# Shaping a minibinder for a thioesterase domain

A phenylalanine on an accessible β-strand is the landmark of this site on the target, a thioesterase domain-containing protein. Beside the strand, helices present a largely nonpolar surface. The binder is a 75-residue miniprotein that meets the site with its fourth strand and its helix.

Target sequence: MGFSTLLCAMSKPLEIVAETETPDAGAAQARIGLDEFRELLDRLHPFAAVLGIEILDIGYGRATLRLPPSPANQRLGGIVAGPMLMGLADLALYAAVVGATGVAESVTASLTINFLRGAPAGGIIARARILKTGRMTAGEALLLPEGGGDPVAQVVSTWSVPRKSG

Starting binder: GELELEVRGYIAKGTWERTEDGDDANYDVIIYDPDGNKVSTVHMRVPIDPDVSDEELSSFLLLAAEFLIMLYIFQ

Co-folded model of the target and the binder:
Amino acid sequence: MGFSTLLCAMSKPLEIVAETETPDAGAAQARIGLDEFRELLDRLHPFAAVLGIEILDIGYGRATLRLPPSPANQRLGGIVAGPMLMGLADLALYAAVVGATGVAESVTASLTINFLRGAPAGGIIARARILKTGRMTAGEALLLPEGGGDPVAQVVSTWSVPRKSG
Amino acid sequence: GELELEVRGYIAKGTWERTEDGDDANYDVIIYDPDGNKVSTVHMRVPIDPDVSDEELSSFLLLAAEFLIMLYIFQ
Repeated sequence: MGFSTLLCAMSKPLEIVAETETPDAGAAQARIGLDEFRELLDRLHPFAAVLGIEILDIGYGRATLRLPPSPANQRLGGIVAGPMLMGLADLALYAAVVGATGVAESVTASLTINFLRGAPAGGIIARARILKTGRMTAGEALLLPEGGGDPVAQVVSTWSVPRKSG
Repeated sequence: GELELEVRGYIAKGTWERTEDGDDANYDVIIYDPDGNKVSTVHMRVPIDPDVSDEELSSFLLLAAEFLIMLYIFQ
């Protein structure tokens, strides 16, 4: 589950978290490759395939995912769309967390999603970014209509990131 | 409204409540692990049509809770 994406140039207010890693966007090396992440999702997140969620990009502490248009997304006055958008946000933040930490065992600790306006027909883009890495990792995402326009949802989330044992 | 469901020893407890102005519904889903520890919380604020029924809100909560518990378990 996740939140608005800001450019990777957003400052890191606490230097402690980033001291052991290359700090700027020029390093741009995610801790997981795109193909490796897709394999991970196939094992751990079968609902991503059912929803047709596409992984567009993963960087260090950022990710861009797409929920393609589907008749199922818009049934029952948008009721089904809410859970699908939440699933998109969660996976986008998960990708960003693994992109920053390399820890596939990371799990959502909390997520808040504010649906701001109705999702128009067409695809939805989730842009996630990590604000702070650590045992408790914090991130945010925006969900945006693919054709342009204002965000349909704003997301804030925290993640429990286990220490790597090996 | 409220519900509870269990999958593989995990429990999802969900509630919904209309906002005072009636323009939105607030949904809360808490995931508990098999030992009873709260391991995840999700809050959703969703715009609703003024004529949406309580049954429709409860159906959304059920769908959201089912989706969330399965999504969490498979992470």

All structures and outcomes here are computed, not measured, and real binding may differ. Each design makes one substitution in the incumbent, the best binder so far, and is compared with it.

## 1. E56V

E56, in the binder's helix, only grazes target I79. Up, down or flat: predicted binding after E56V?

Result: Flat. The starting binder remains the incumbent. Valine finds no lasting partner, and binder F60 loses touch with target I79, which suggests that this edge of the site matters little.

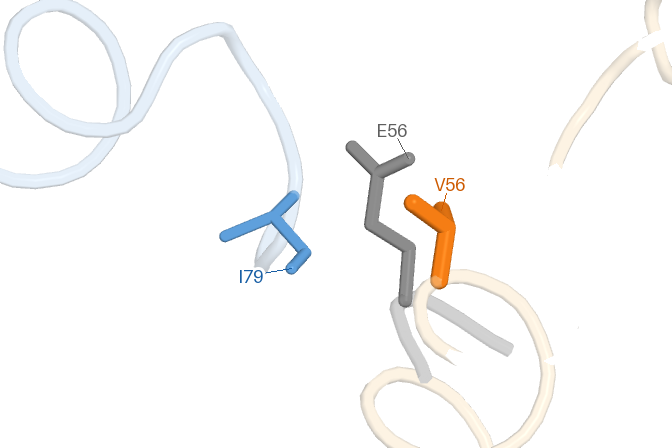
E56V beside target I79, with the old side chain in gray, the new one in orange and the target in blue. In every panel, a dashed line is a polar contact in that particular model; the text counts only contacts that most of the models share.

## 2. V46E

V46, on the binder's fourth strand, rests against target F115. What's the verdict on V46E?

Result: Favourable: predicted binding improves greatly, and V46E is carried forward. Glutamate still lies against F115. Elsewhere, binder F67 gains target M84, while binder F60 loses target I79. These small shifts do not explain so large a gain.

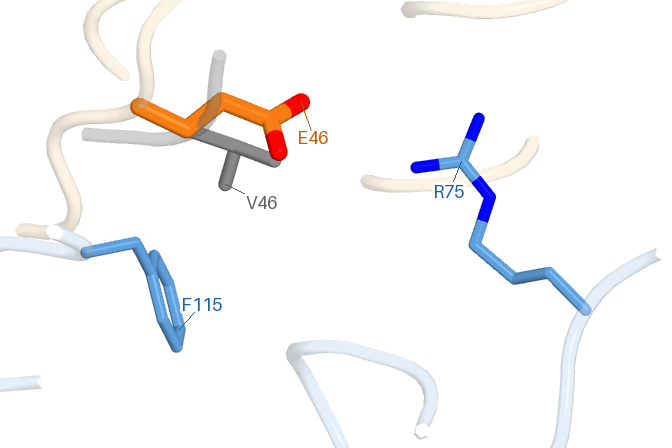
V46E with target R75 and F115.

## 3. F67I

From the binder's helix, F67 reaches target L51, P83, M84 and M86. Does predicted binding survive F67I intact?

Result: Yes, and it improves greatly. F67I joins the incumbent. Isoleucine keeps those partners and adds target F47, so a compact, branched side chain may fit this nonpolar patch better than a ring. Binder E46 also forms a salt bridge with target R75.

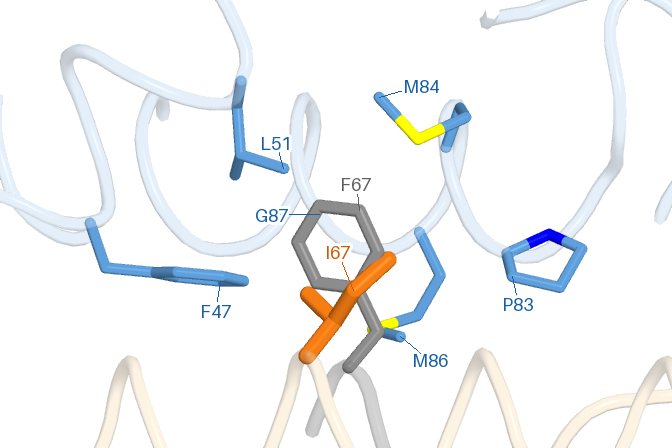
F67I among target F47, L51, P83, M84, M86 and G87.

## 4. R45H

Binder R45 pairs with target I113 and F115 through backbone hydrogen bonds. Is modelled binding up, down or flat after R45H?

Result: Flat, so the incumbent stays. Histidine makes the same bonds, although binder P47 slips off target F115. Strand pairing uses the main chain, which probably explains the tolerance.

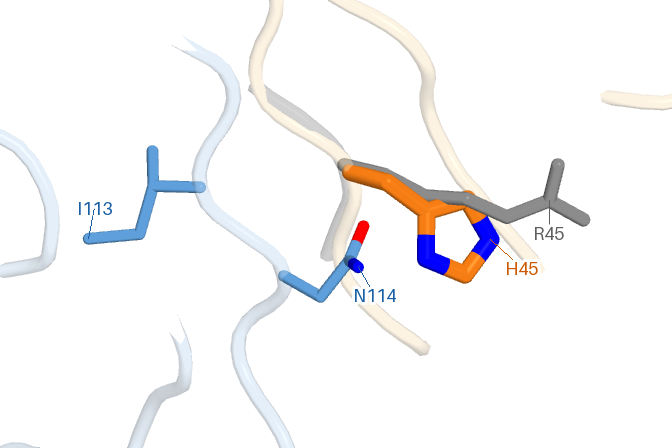
R45H with target I113 and N114.

## 5. F60D

F60, in the binder's helix, covers target G82, P83 and F115. What's the verdict on F60D?

Result: Unfavourable, with weaker predicted binding. F60 stays. Aspartate gives up that packing for a salt bridge with target R75. The charge pair apparently cannot repay the loss of a broad nonpolar contact.

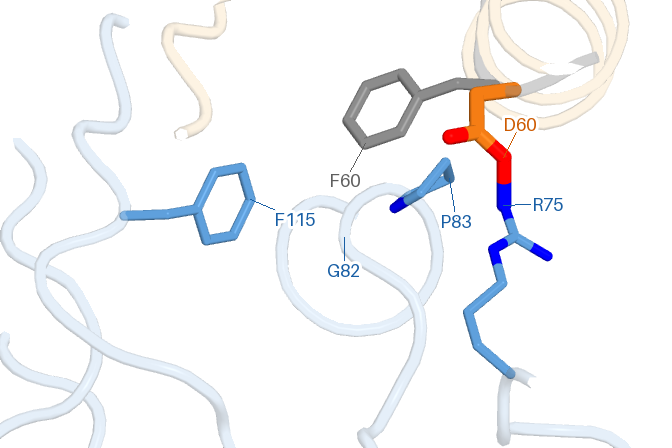
F60D with target R75, G82, P83 and F115.

## 6. Q75L

The binder's last residue, Q75, leans on target Y94. Is binding expected to survive Q75L intact?

Result: Yes, intact but about the same, and the incumbent holds. Leucine merely brushes target L44, and the salt bridge from binder E46 to target R75 disappears. The added nonpolar surface seems to find little to cover.

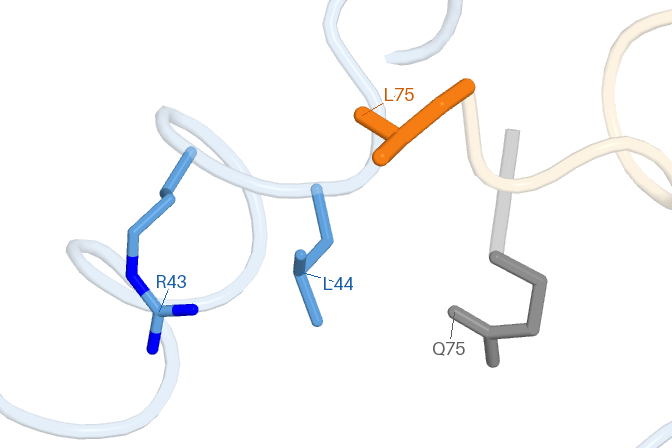
Q75L near target R43 and L44, with the old binder laid onto the new pose.

## 7. F74A

At the end of the binder's helix, F74 makes a hydrogen bond from its backbone to target H45. Up, down or flat: predicted binding after F74A?

Result: Up. F74A is carried forward. Alanine nestles against target H45, and binder Q75 trades its contact with target Y94 for a backbone hydrogen bond with target L44. Binder E46 loses its salt bridge. Removing the bulky ring may let the helix end settle against the target.

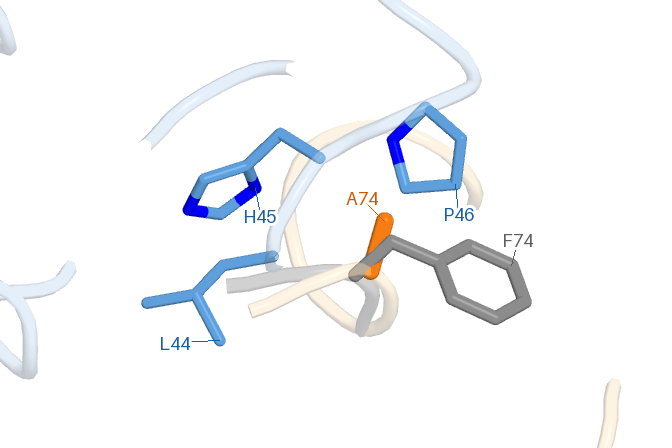
F74A with target L44, H45 and P46.

## 8. R45H

In the new incumbent, binder R45 still pairs with the backbone of target I113 and F115. What's the verdict on R45H in this setting?

Result: Neutral. Predicted binding is essentially unchanged, and arginine stays. Histidine preserves the pairing, again suggesting that the backbone does the work here.

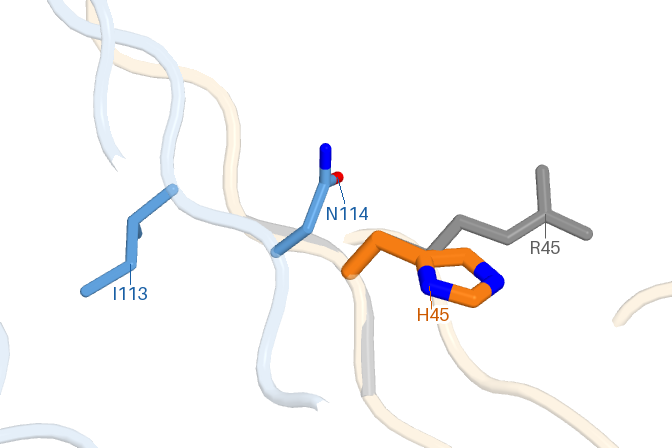
R45H alongside target I113 and N114.

## 9. V42L

V42, on the binder's pairing strand, touches target L111. Does modelled binding survive V42L intact?

Result: Yes, intact, with no clear gain to displace the incumbent. Leucine keeps L111 and also reaches target M86. There seems to be room for a longer side chain, but an extra contact need not bring a benefit.

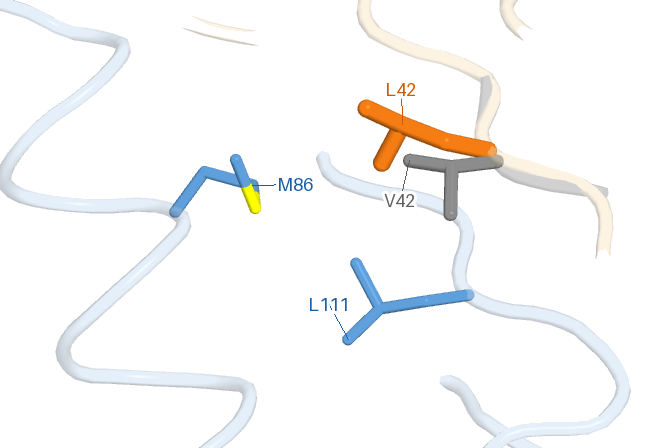
V42L with target M86 and L111.

## 10. S40L

On the same strand, binder S40 hydrogen-bonds to the backbone of target T108. Does S40L send predicted binding up or down, or leave it flat?

Result: Down, so serine stays. Leucine lies against target T108 and A109 but has no hydroxyl for that bond. Farther away, binder L71 loses target H45 and G87, and binder Q75 moves from target L44 to V107. Both the missing bond and the disturbed helix end may contribute.

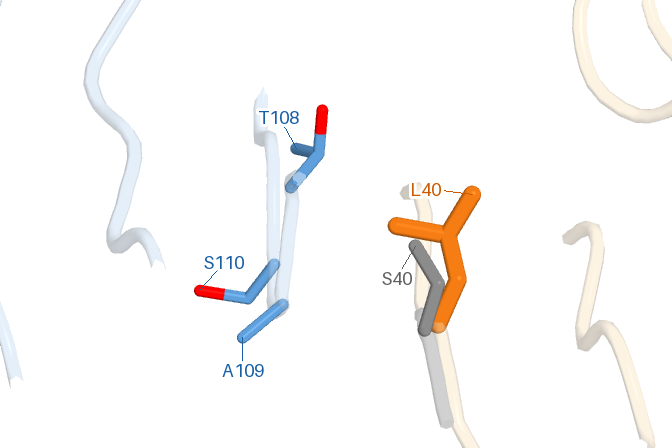
S40L with target T108, A109 and S110.

## 11. Q75L

Binder Q75 now shares a backbone hydrogen bond with target L44. What's the verdict on Q75L here?

Result: Neutral. Expected binding is much the same, and the incumbent stands. Leucine retains the bond, which needs no particular side chain. The salt bridge between binder E46 and target R75 returns without evident benefit.

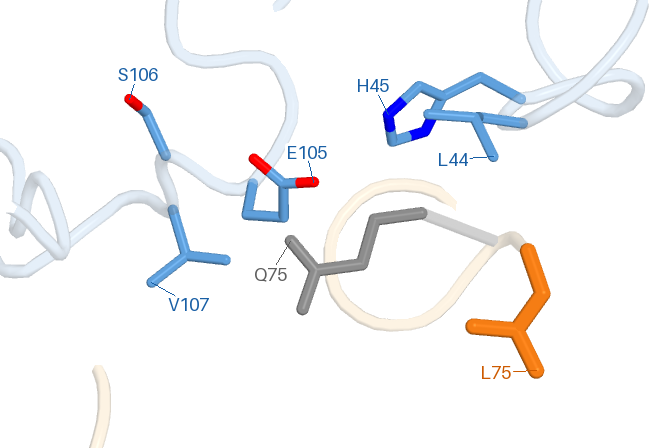
Q75L with target L44, H45, E105, S106 and V107.

## 12. M44S

M44 extends from the binder's strand to target M86, I113 and F115. Does predicted binding survive M44S intact?

Result: No, it weakens sharply, and methionine stays. The prediction cannot place this binder reliably, so no new contacts can be described. Small, polar serine probably leaves unfilled a nonpolar space between the target's strand and helix.

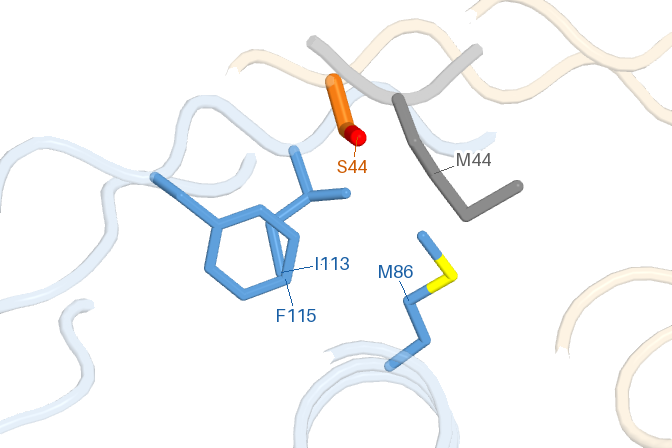
M44S with target M86, I113 and F115.

## 13. M70V

M70, in the binder's helix, lies against target F47. Up, down or flat: computed binding after M70V?

Result: Down. The incumbent keeps M70. Valine makes no consistent target contact. Binder I67 and L71 both lose target L51, and L71 loses its bond to target H45, although binder Q75 picks up target Y94 and W159. Valine is probably too short to reach F47, and it also suits a helix less well.

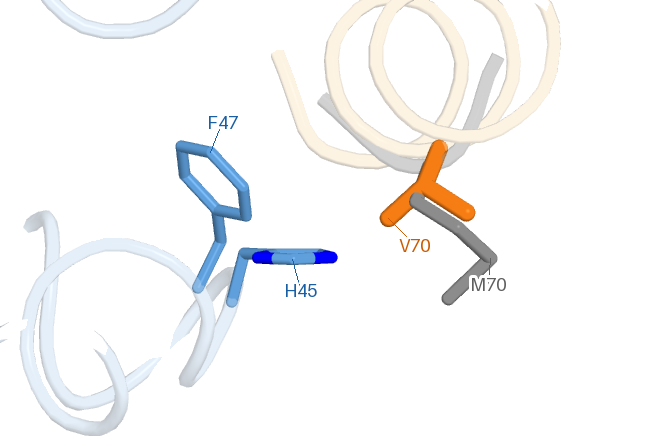
M70V with target H45 and F47.

## 14. Q75M

Binder Q75 holds target L44 through their backbones. What's the verdict on Q75M?

Result: Neutral. Predicted binding hardly moves, and glutamine stays. Methionine keeps the bond and touches target P46, while binder H43 loses target T112. As with leucine, the identity of this terminal side chain appears to matter little.

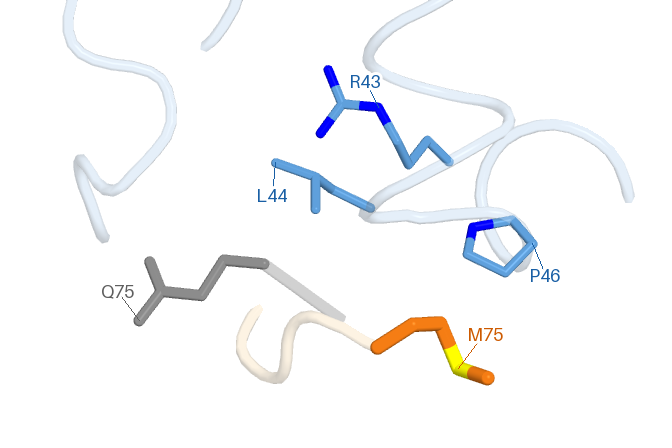
Q75M near target R43, L44 and P46, with the old binder laid onto the new pose.

## 15. L71F

Binder L71 sits against target F47, L51 and G87, and its backbone bonds to target H45. Is binding predicted to survive L71F intact?

Result: No, it weakens, and leucine stays. Phenylalanine keeps the packing partners and adds target D90, but the bond to H45 goes. Binder I67 also loses target L51, and binder Q75 its bond to target L44. The larger ring may push the helix end out of position.

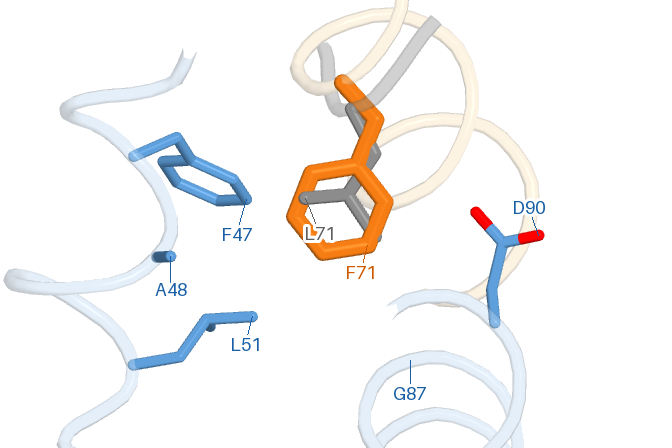
L71F among target F47, A48, L51, G87 and D90.

## What this target wants

The best design carries V46E, F67I and F74A. Its interface is confidently modelled, and its predicted binding is far better than that of the starting binder.

Final binder: GELELEVRGYIAKGTWERTEDGDDANYDVIIYDPDGNKVSTVHMREPIDPDVSDEELSSFLLLAAEILIMLYIAQ

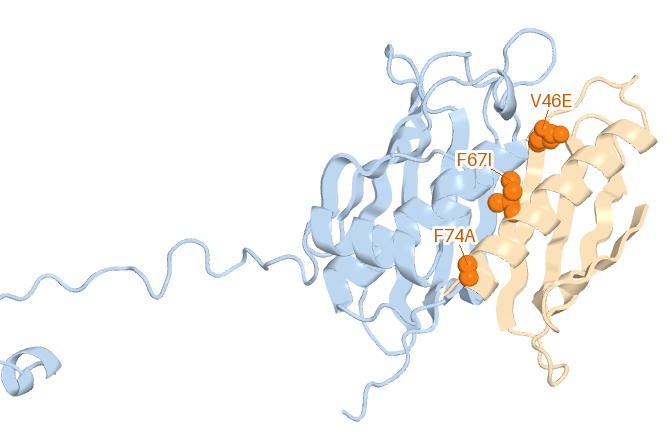
The final complex, with the target in pale blue, the binder in pale orange and the side chains that differ from the start as orange spheres.

The predictions favour a binder strand that pairs, through the backbones of T41, H43 and R45, with the target strand from A109 to F115. Along it, they favour a hydrogen-bonding serine at binder position 40 and, especially, a long nonpolar side chain at 44. Glutamate does far better than valine at binder position 46, though its intermittent salt bridge does not explain why.

On the binder's helix, they favour nonpolar side chains of the appropriate size: phenylalanine at 60 over target G82, P83 and F115, isoleucine at 67 and leucine at 71 against target F47 and L51, a methionine at 70 long enough to reach target F47, and a small alanine at 74.

The substitutions tried at binder positions 42, 45, 56 and 75 make little predicted difference. The choices to avoid are phenylalanine at 67, 71 or 74, a bulky leucine at 40, a short valine at 70, and small polar or charged replacements for the nonpolar anchors at 44 and 60.